Q: A tryptophan on a loop, beside an acidic helical patch, marks this site on a thioredoxin from Eimeriidae.

The target's sequence is: MPSQLVKSAQEYDAATQEGTVVVTFFATWNGPSRQIKPFVEEQSNKKEYANFKFVQVDADECPELTEREDVSSMPTLKIYKNGKCIQNLAGANVNTVSECLKKLIQAN

The starting binder, a nanobody, is: QVQLQESGGGLVQPGGSLRLSCAASGSLSDLIYMGWYRQPPGKQREWVATIRIDGRTKYADSVKGRFAISRDNAKNTVYLQMNDLKPEDTAVYYCNARLRGYRSWGQGTQVTVSS

Predicted starting complex, target first:
């Protein structure tokens, strides 16, 4: 399922209210972010993650969100379950994101 | 590191105006944006306005049309022009700067709108 690009705090809150939501905060100038974005998009289209909602936030374009969510390292991955943030991975990379997603499936 | 110093707060009557200043010292070469947040009495800090390094601005709906953010690049200072002030604008106003790799916050300046 293609990821949703969120552009405001209002869209973010609506997107994270229900279910399992994987949020990626990225910055276009950031090398690790440029590596993570296509990887997360590839994961979002896999059958095993079909019940997960994938959301992306350009941290520089959403200062209200970035500061509210205390995002300083890029990229940052956050996992929501029914509106509650259950995981925060600052400075995420391909390996840590992959492990996080696998554990999330197993915990269900 | 970048240090931020707010000034310009004070007591003003409803309908009045104030101009807040946020002077930045230190290296701003990696600056992405600066902005203003406020914390009303007994409430959480909320976003007010942001100005990006390229000059684009964004505002919270509650202040749009009344507040204007601007930046003087030569002085490394960001301003918040606050017009048509209302009692609900009463808060401690904080300046914020985001650079590549870190953020900085000022200490805050009190704005009180009361008759």
């Amino acid at each position: 399922m293609p990821s949703q690009l969120v552009k405001s705090a209002q869209e973010y809150d609506a997107a994270t209210q229900e279910g399992t939501v994987v949020v990626t905060f990225f910055a276009t100038w950031n090398g690790p972010s440029r590596q993570i974005k296509p990887f997360v998009e590839e994961q979002s289209n896999k059958k095993e993650y079909a019940n997960f909602k994938f959301v992306q936030v350009d941290a520089d374009e959403c200062p209200e969100l970035t500061e509210r969510e205390d995002v300083s390292s890029m990229p940052t991955l956050k996992i929501y379950k029914n509106g509650k943030c259950i995981q925060n991975l600052a400075g995420a990379n391909v390996n840590t994101v992959s492990e996080c997603l696998k554990k999330l499936i197993q915990a269900n | 590191q970048v240090q931020l110093q707010e000034s310009g707060g004070g007591l003003v009557q409803p309908g009045g105006s104030l101009r807040l200043s946020c002077a930045a010292s230190g290296s701003l070469s990696d600056l992405i944006y600066m902005g203003w947040y406020r914390q009303p009495p007994g409430k959480q800090r909320e976003w007010v306005a942001t100005i990006r390094i390229d000059g684009r601005t964004k505002y919270a709906d509650s202040v749009k049309g009344r507040f204007a953010i601007s930046r003087d690049n030569a002085k490394n200072t960001v301003y918040l022009q606050m017009n048509d002030l209302k009692p609900e604008d009463t808060a401690v106003y904080y300046c914020n700067a985001r650079l590549r790799g870190y953020r900085s916050w000022g200490q805050g300046t009190q704005v009180t709108v009361s008759s």

How do they meet?

A: Every structure and binding effect here is a computed prediction, not a measurement. With residues numbered sequentially along each chain, the binder's Ile32 and Arg100 rest against that tryptophan, Trp29. Its Arg52, Arg56, Arg98 and Arg103 form salt bridges with the target's Asp60, Glu61, Glu67 and Asp70, while its Tyr33, Thr50 and Trp47 cover the target's Pro63 and Glu64. Each design is compared with the best so far, called the reference.

Q: What is the expected affinity change for Arg100→Val, in the binder's CDR3?

A: A predicted decrease. Arg100 lies against the target's Trp29, whereas the valine design has no reliable pose. A short, branched side chain may be unable to cover the indole ring as arginine does. The starting design remains the reference.

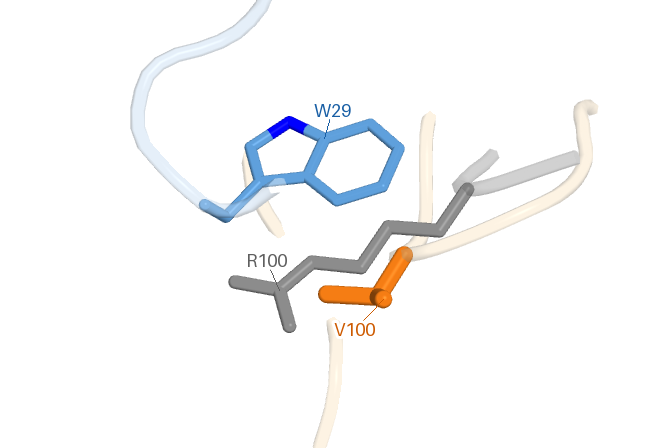
Arg100→Val near the target's Trp29, with the old side chain gray, the new one orange and target residues blue. Here and below, any dashes link polar atoms that lie close in one sampled model; the text follows the consensus of the predictions, so the two can differ.

Q: Is the Ile32→Thr variant, in CDR1, predicted to be the better binder?

A: No, it is predicted to be comparable, and is not kept. Isoleucine touches the target's Trp29 and Asp60, while the smaller, more polar threonine touches only Asp60. The binder's Tyr37 and Asn96 also lose hydrogen bonds, to the target's Pro63 backbone and Glu67 respectively. The contacts don't explain why these losses cost so little.

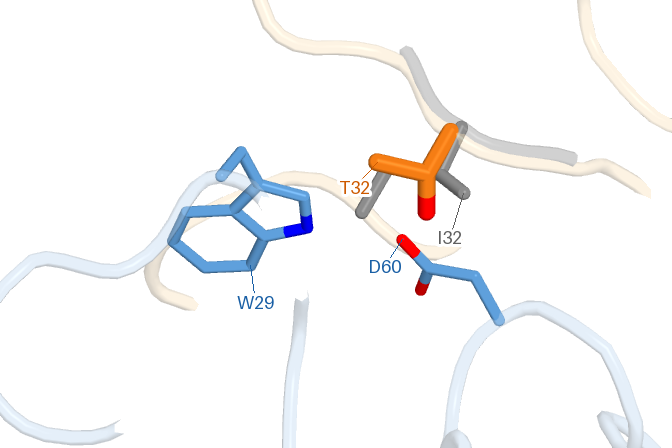
Ile32→Thr with the target's Trp29 and Asp60.

Q: True or false: Arg52→Tyr, in CDR2, would boost affinity.

A: True, predicted affinity rises sharply, and this becomes the reference. Tyrosine keeps arginine's hydrogen bond to the target's Asp60 backbone but gives up the salt bridge to Glu61. Around it, the binder's Lys58 pairs with Glu61, Arg45 pairs with Glu67, and Trp47 settles against Pro63. The binder's Tyr33 loses its contacts with Pro63 and Glu67, and Tyr37 its hydrogen bond to the Pro63 backbone. The gain may come from this wider rearrangement as much as from the ring itself.

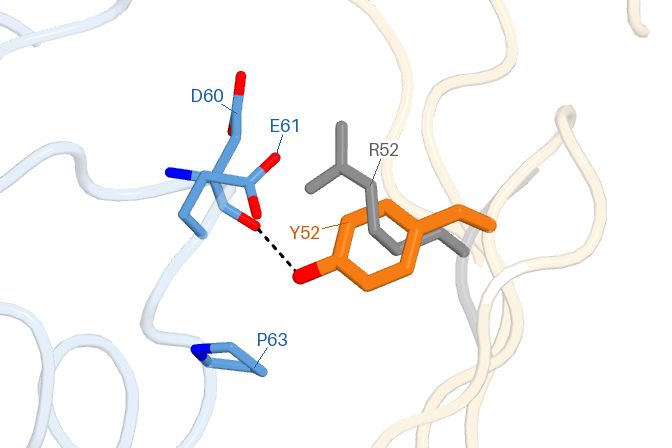
Arg52→Tyr with the target's Asp60, Glu61 and Pro63.

Q: Is Thr50→Ser, also in CDR2, a gain-of-affinity replacement?

A: Yes, modelled affinity improves, and the serine is carried forward. In the reference, Thr50 only grazes the target's Pro63, and serine does the same, so the contacts offer no explanation. Dropping a methyl group might ease a tight fit.

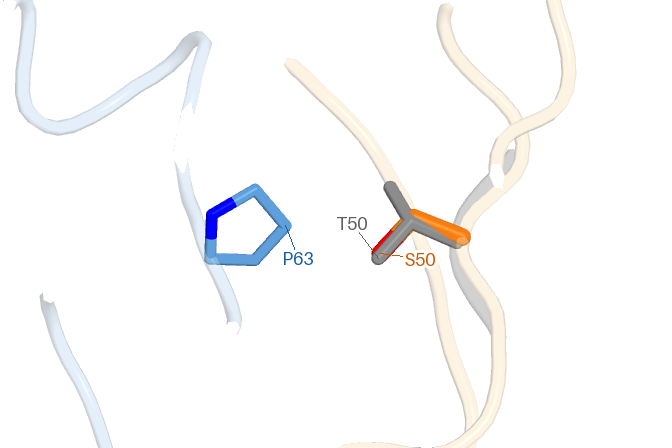
Thr50→Ser beside the target's Pro63.

Q: What would you expect Gly101→Thr, in CDR3, to do to binding strength?

A: Probably weaken it, according to the prediction, so glycine stays. Gly101 brushes the target's Trp29, while threonine makes no lasting contact with the target. Glycine allows backbone angles that a branched residue resists, which may matter next to the binder's Arg100.

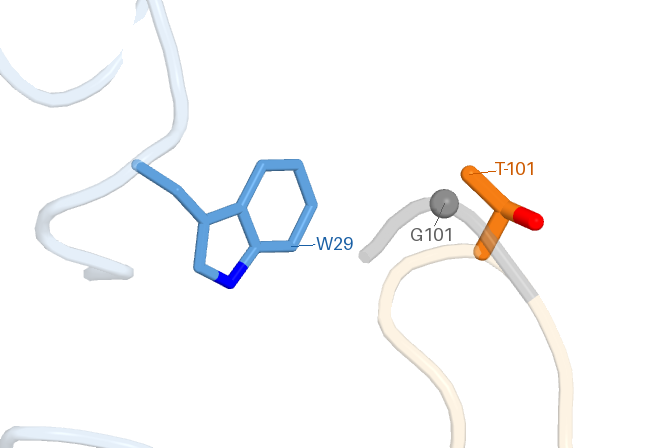
Gly101→Thr near the target's Trp29.

Q: What affinity change is expected for Ser50→Tyr?

A: A large predicted decrease, so serine stays. It sits just within reach of the target's Pro63, and with tyrosine there the complex cannot be placed with confidence. A plausible reading is that the ring needs more room than this spot offers.

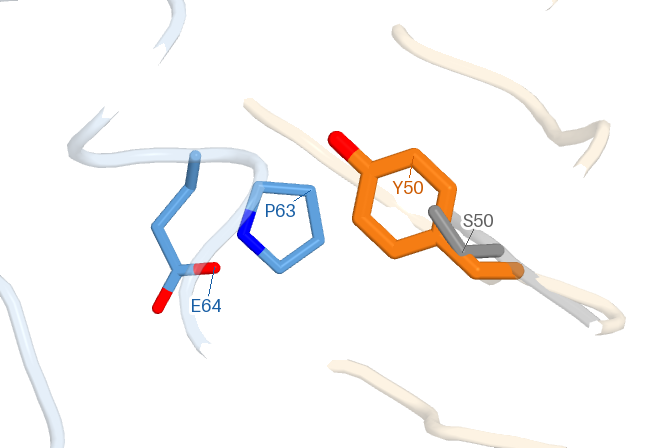
Ser50→Tyr near the target's Pro63 and Glu64.

Q: Is Ser50→Arg predicted to make the better binder?

A: No, a far worse one, and it is dropped. Arginine reaches further than serine, pressing on the target's Pro63 and hydrogen-bonding to the Asp60 backbone. The binder's Tyr33 also gains a hydrogen bond to Asp60, and its Tyr52 touches Glu61. But its Ile32 leaves Asp60, its Arg103 loses the salt bridge to Glu67, and the binder's own Asp61 comes close to the like-charged target Glu64. A bulky residue here seems to make local contacts at the expense of the overall fit.

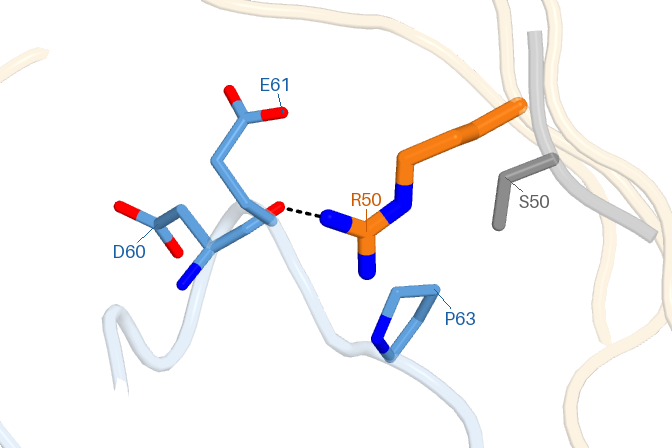
Ser50→Arg with the target's Asp60, Glu61 and Pro63.

Q: True or false: Arg98→Tyr, in CDR3, would raise affinity.

A: False; computed affinity falls steeply, and the reference stands. Arg98 forms a salt bridge with the target's Asp60, whereas tyrosine lies against the target's Arg68 in a shifted pose. The binder's Ile32 comes off Trp29, Tyr33 off Asp60, and Arg103 off Glu67. The rigid ring perhaps cannot fit where flexible arginine does.

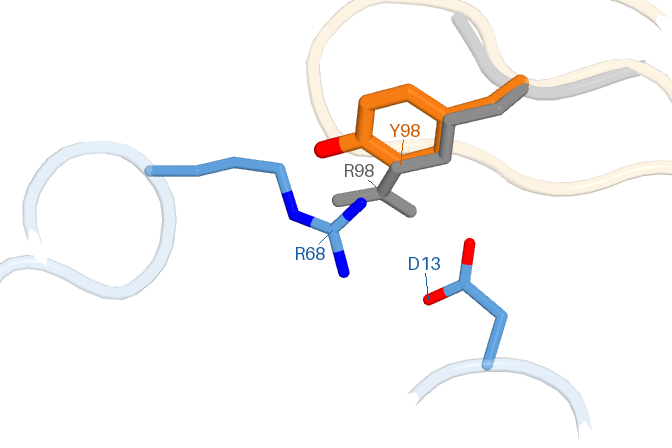
Arg98→Tyr, with the old binder laid onto the new pose and the target's Asp13 and Arg68 drawn.

Q: Does Arg98→Asn gain affinity?

A: Yes, it is predicted to, and this design becomes the reference. The salt bridge to the target's Asp60 gives way to a hydrogen bond with the same residue. A compact amide may satisfy that carboxylate with less crowding and less loss of flexibility. Even on this acidic surface, position 98 apparently needs no positive charge.

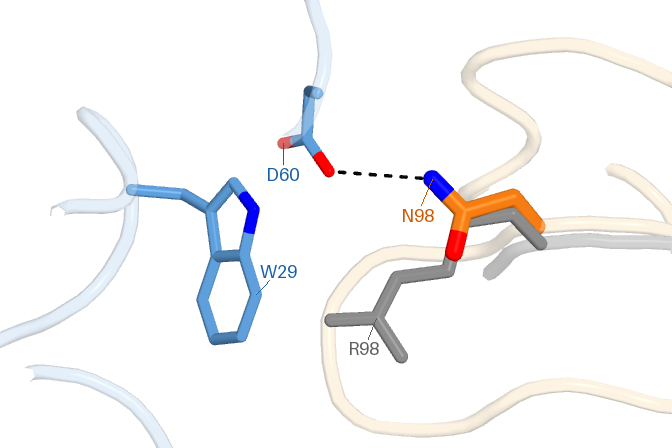
Arg98→Asn with the target's Trp29 and Asp60.

Q: What, if anything, should Tyr52→Met do to the strength of binding?

A: It is expected to weaken it greatly, so tyrosine is retained. Tyr52 hydrogen-bonds to the target's Asp60 backbone, and the methionine design yields no dependable pose. Arginine and tyrosine can both donate a hydrogen bond from the side chain, while methionine cannot, which may be the difference.

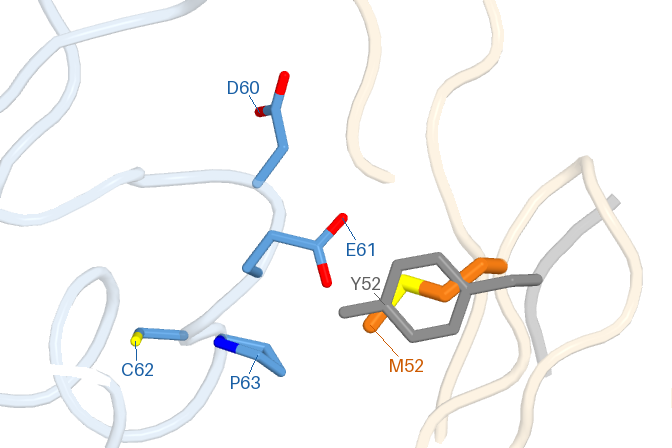
Tyr52→Met near the target's Asp60, Glu61, Cys62 and Pro63.

Q: What is the expected affinity change for Arg103→Thr, in CDR3?

A: A large computed drop, leaving the reference as it is. Arg103 forms a salt bridge with the target's Glu67. Threonine, short and neutral, finds no stable partner on the target, and the binder shifts position. This suggests that the salt bridge helps hold its orientation.

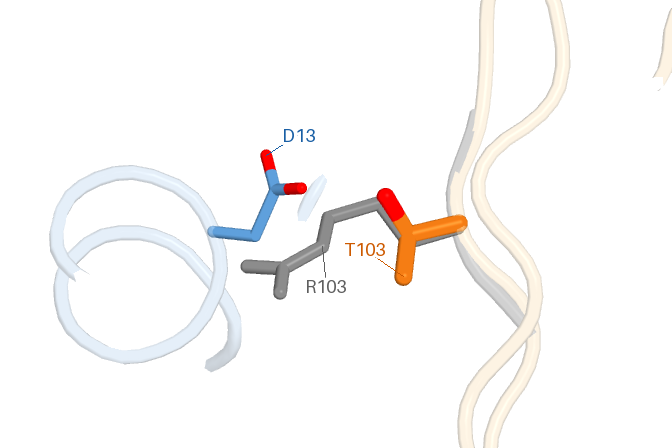
Arg103→Thr, with the old binder laid onto the new pose and the target's Asp13 drawn.

Q: Is the Arg56→Ser variant, in CDR2, predicted to bind better?

A: No, it is predicted to bind worse, and is set aside. Arg56 pairs with the target's Glu61, while serine has no consistent contact with the target. It presumably lacks both the reach and the charge for that glutamate.

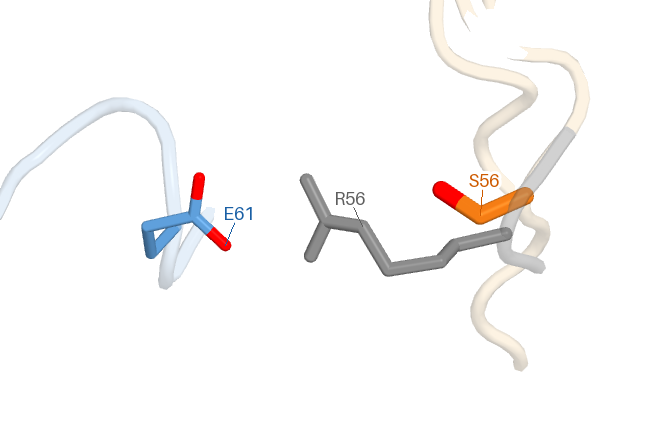
Arg56→Ser near the target's Glu61.

Q: True or false: Arg56→Phe would increase affinity.

A: False; predicted affinity goes down a long way, and arginine stays. Phenylalanine cannot form the salt bridge to the target's Glu61, and no trustworthy pose emerges. Since serine is less damaging, a bulky nonpolar ring beside the carboxylate may carry a penalty beyond the lost charge.

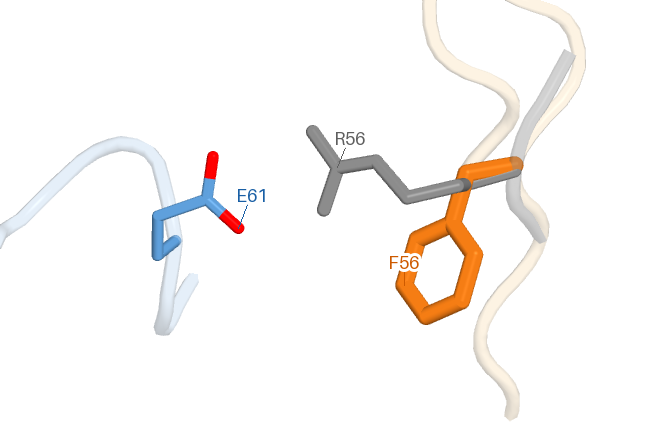
Arg56→Phe near the target's Glu61, with the variant laid onto the earlier design's pose.

Q: Is Arg100→Gln a gain-of-affinity replacement?

A: No, it greatly reduces modelled affinity and is not adopted. Arginine rests on the target's Trp29, but with glutamine the binder's placement is uncertain. Glutamine is polar and fairly long, yet lacks the flat, positive guanidinium group that can interact favorably with an aromatic face.

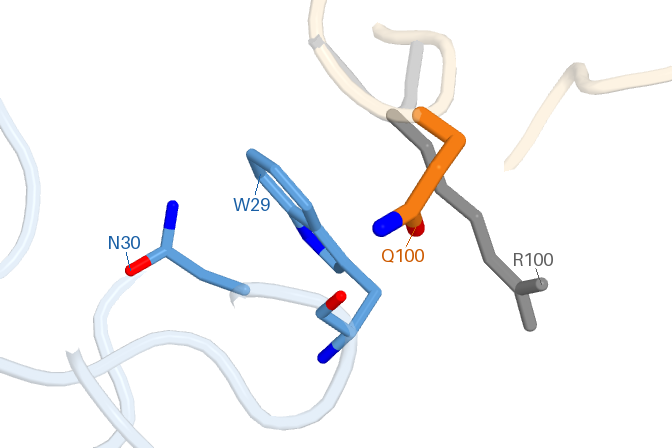
Arg100→Gln near the target's Trp29 and Asn30, with the variant laid onto the earlier design's pose.

Q: What would you expect from Arg56→Lys?

A: Weaker predicted binding, so the reference keeps arginine. Both residues form a salt bridge with the target's Glu61, so the contacts alone don't account for the drop. Arginine's broader head can make paired hydrogen bonds to a carboxylate, which may suit this spot better than lysine's single amino group.

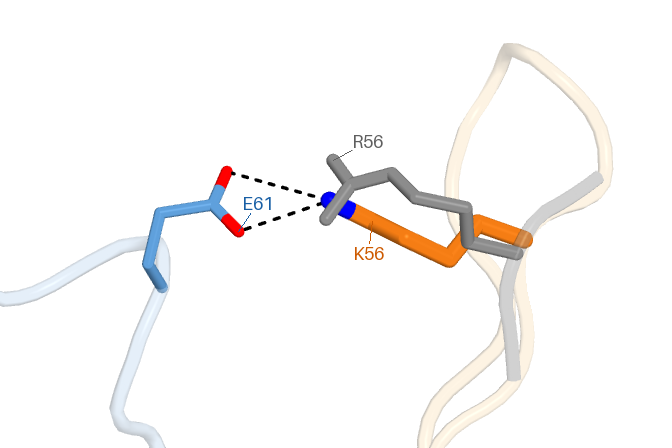
Arg56→Lys with the target's Glu61.

Q: What affinity change is expected for Arg100→Leu?

A: A predicted decrease, and the reference is unchanged. Leucine lies against the target's Trp29 as arginine does, so touching the ring seems insufficient. Valine, glutamine and leucine all fall short, which is consistent with a cation–π contribution from arginine, though it doesn't prove one.

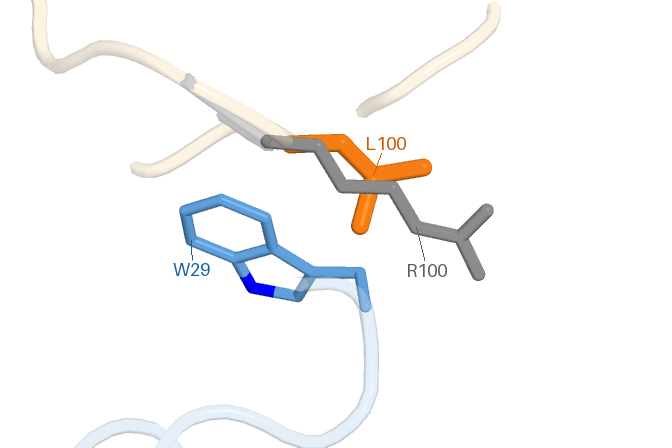
Arg100→Leu with the target's Trp29.

Q: Which design is best overall?

A: The one carrying Thr50→Ser + Arg52→Tyr + Arg98→Asn. It has a confidently modelled interface and is predicted to bind far better than the starting design.

Its sequence is: QVQLQESGGGLVQPGGSLRLSCAASGSLSDLIYMGWYRQPPGKQREWVASIYIDGRTKYADSVKGRFAISRDNAKNTVYLQMNDLKPEDTAVYYCNANLRGYRSWGQGTQVTVSS

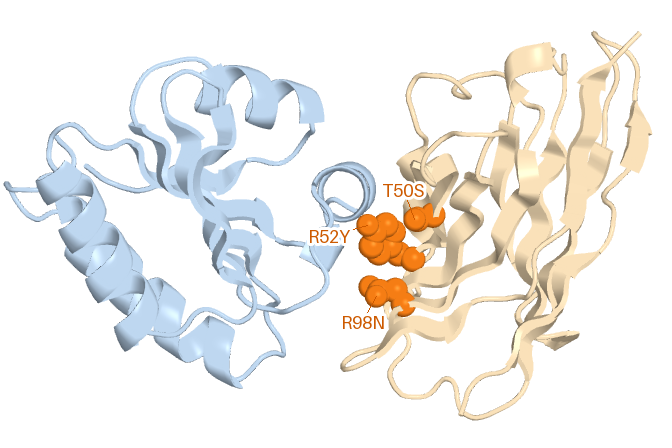
The whole final complex, with the target pale blue, the binder pale orange and the side chains that differ from the start as orange spheres.

Q: What does this target want from a binder?

A: The predictions favor arginine at three binder positions: 56 for the target's Glu61, 103 for Glu67, and 100 against Trp29. The binder's Lys58 and Arg45 also pair with Glu61 and Glu67 respectively, and its Tyr33, Tyr37 and Trp47 cover the helical patch, though none of these is varied. At the target's Asp60, neutral hydrogen-bond donors fare best: tyrosine at binder position 52 for the backbone, and compact asparagine at 98. Small residues are preferred at 50, where serine sits beside the target's Pro63, and at 101, where glycine lies by Trp29. Position 32 accepts either isoleucine or threonine.

The predictions argue against bulk at 50, tyrosine at 98, methionine at 52, and giving up the arginines at 56, 100 or 103, even for lysine at 56. On this acidic site, they favor positive charge in particular places over simply adding more of it.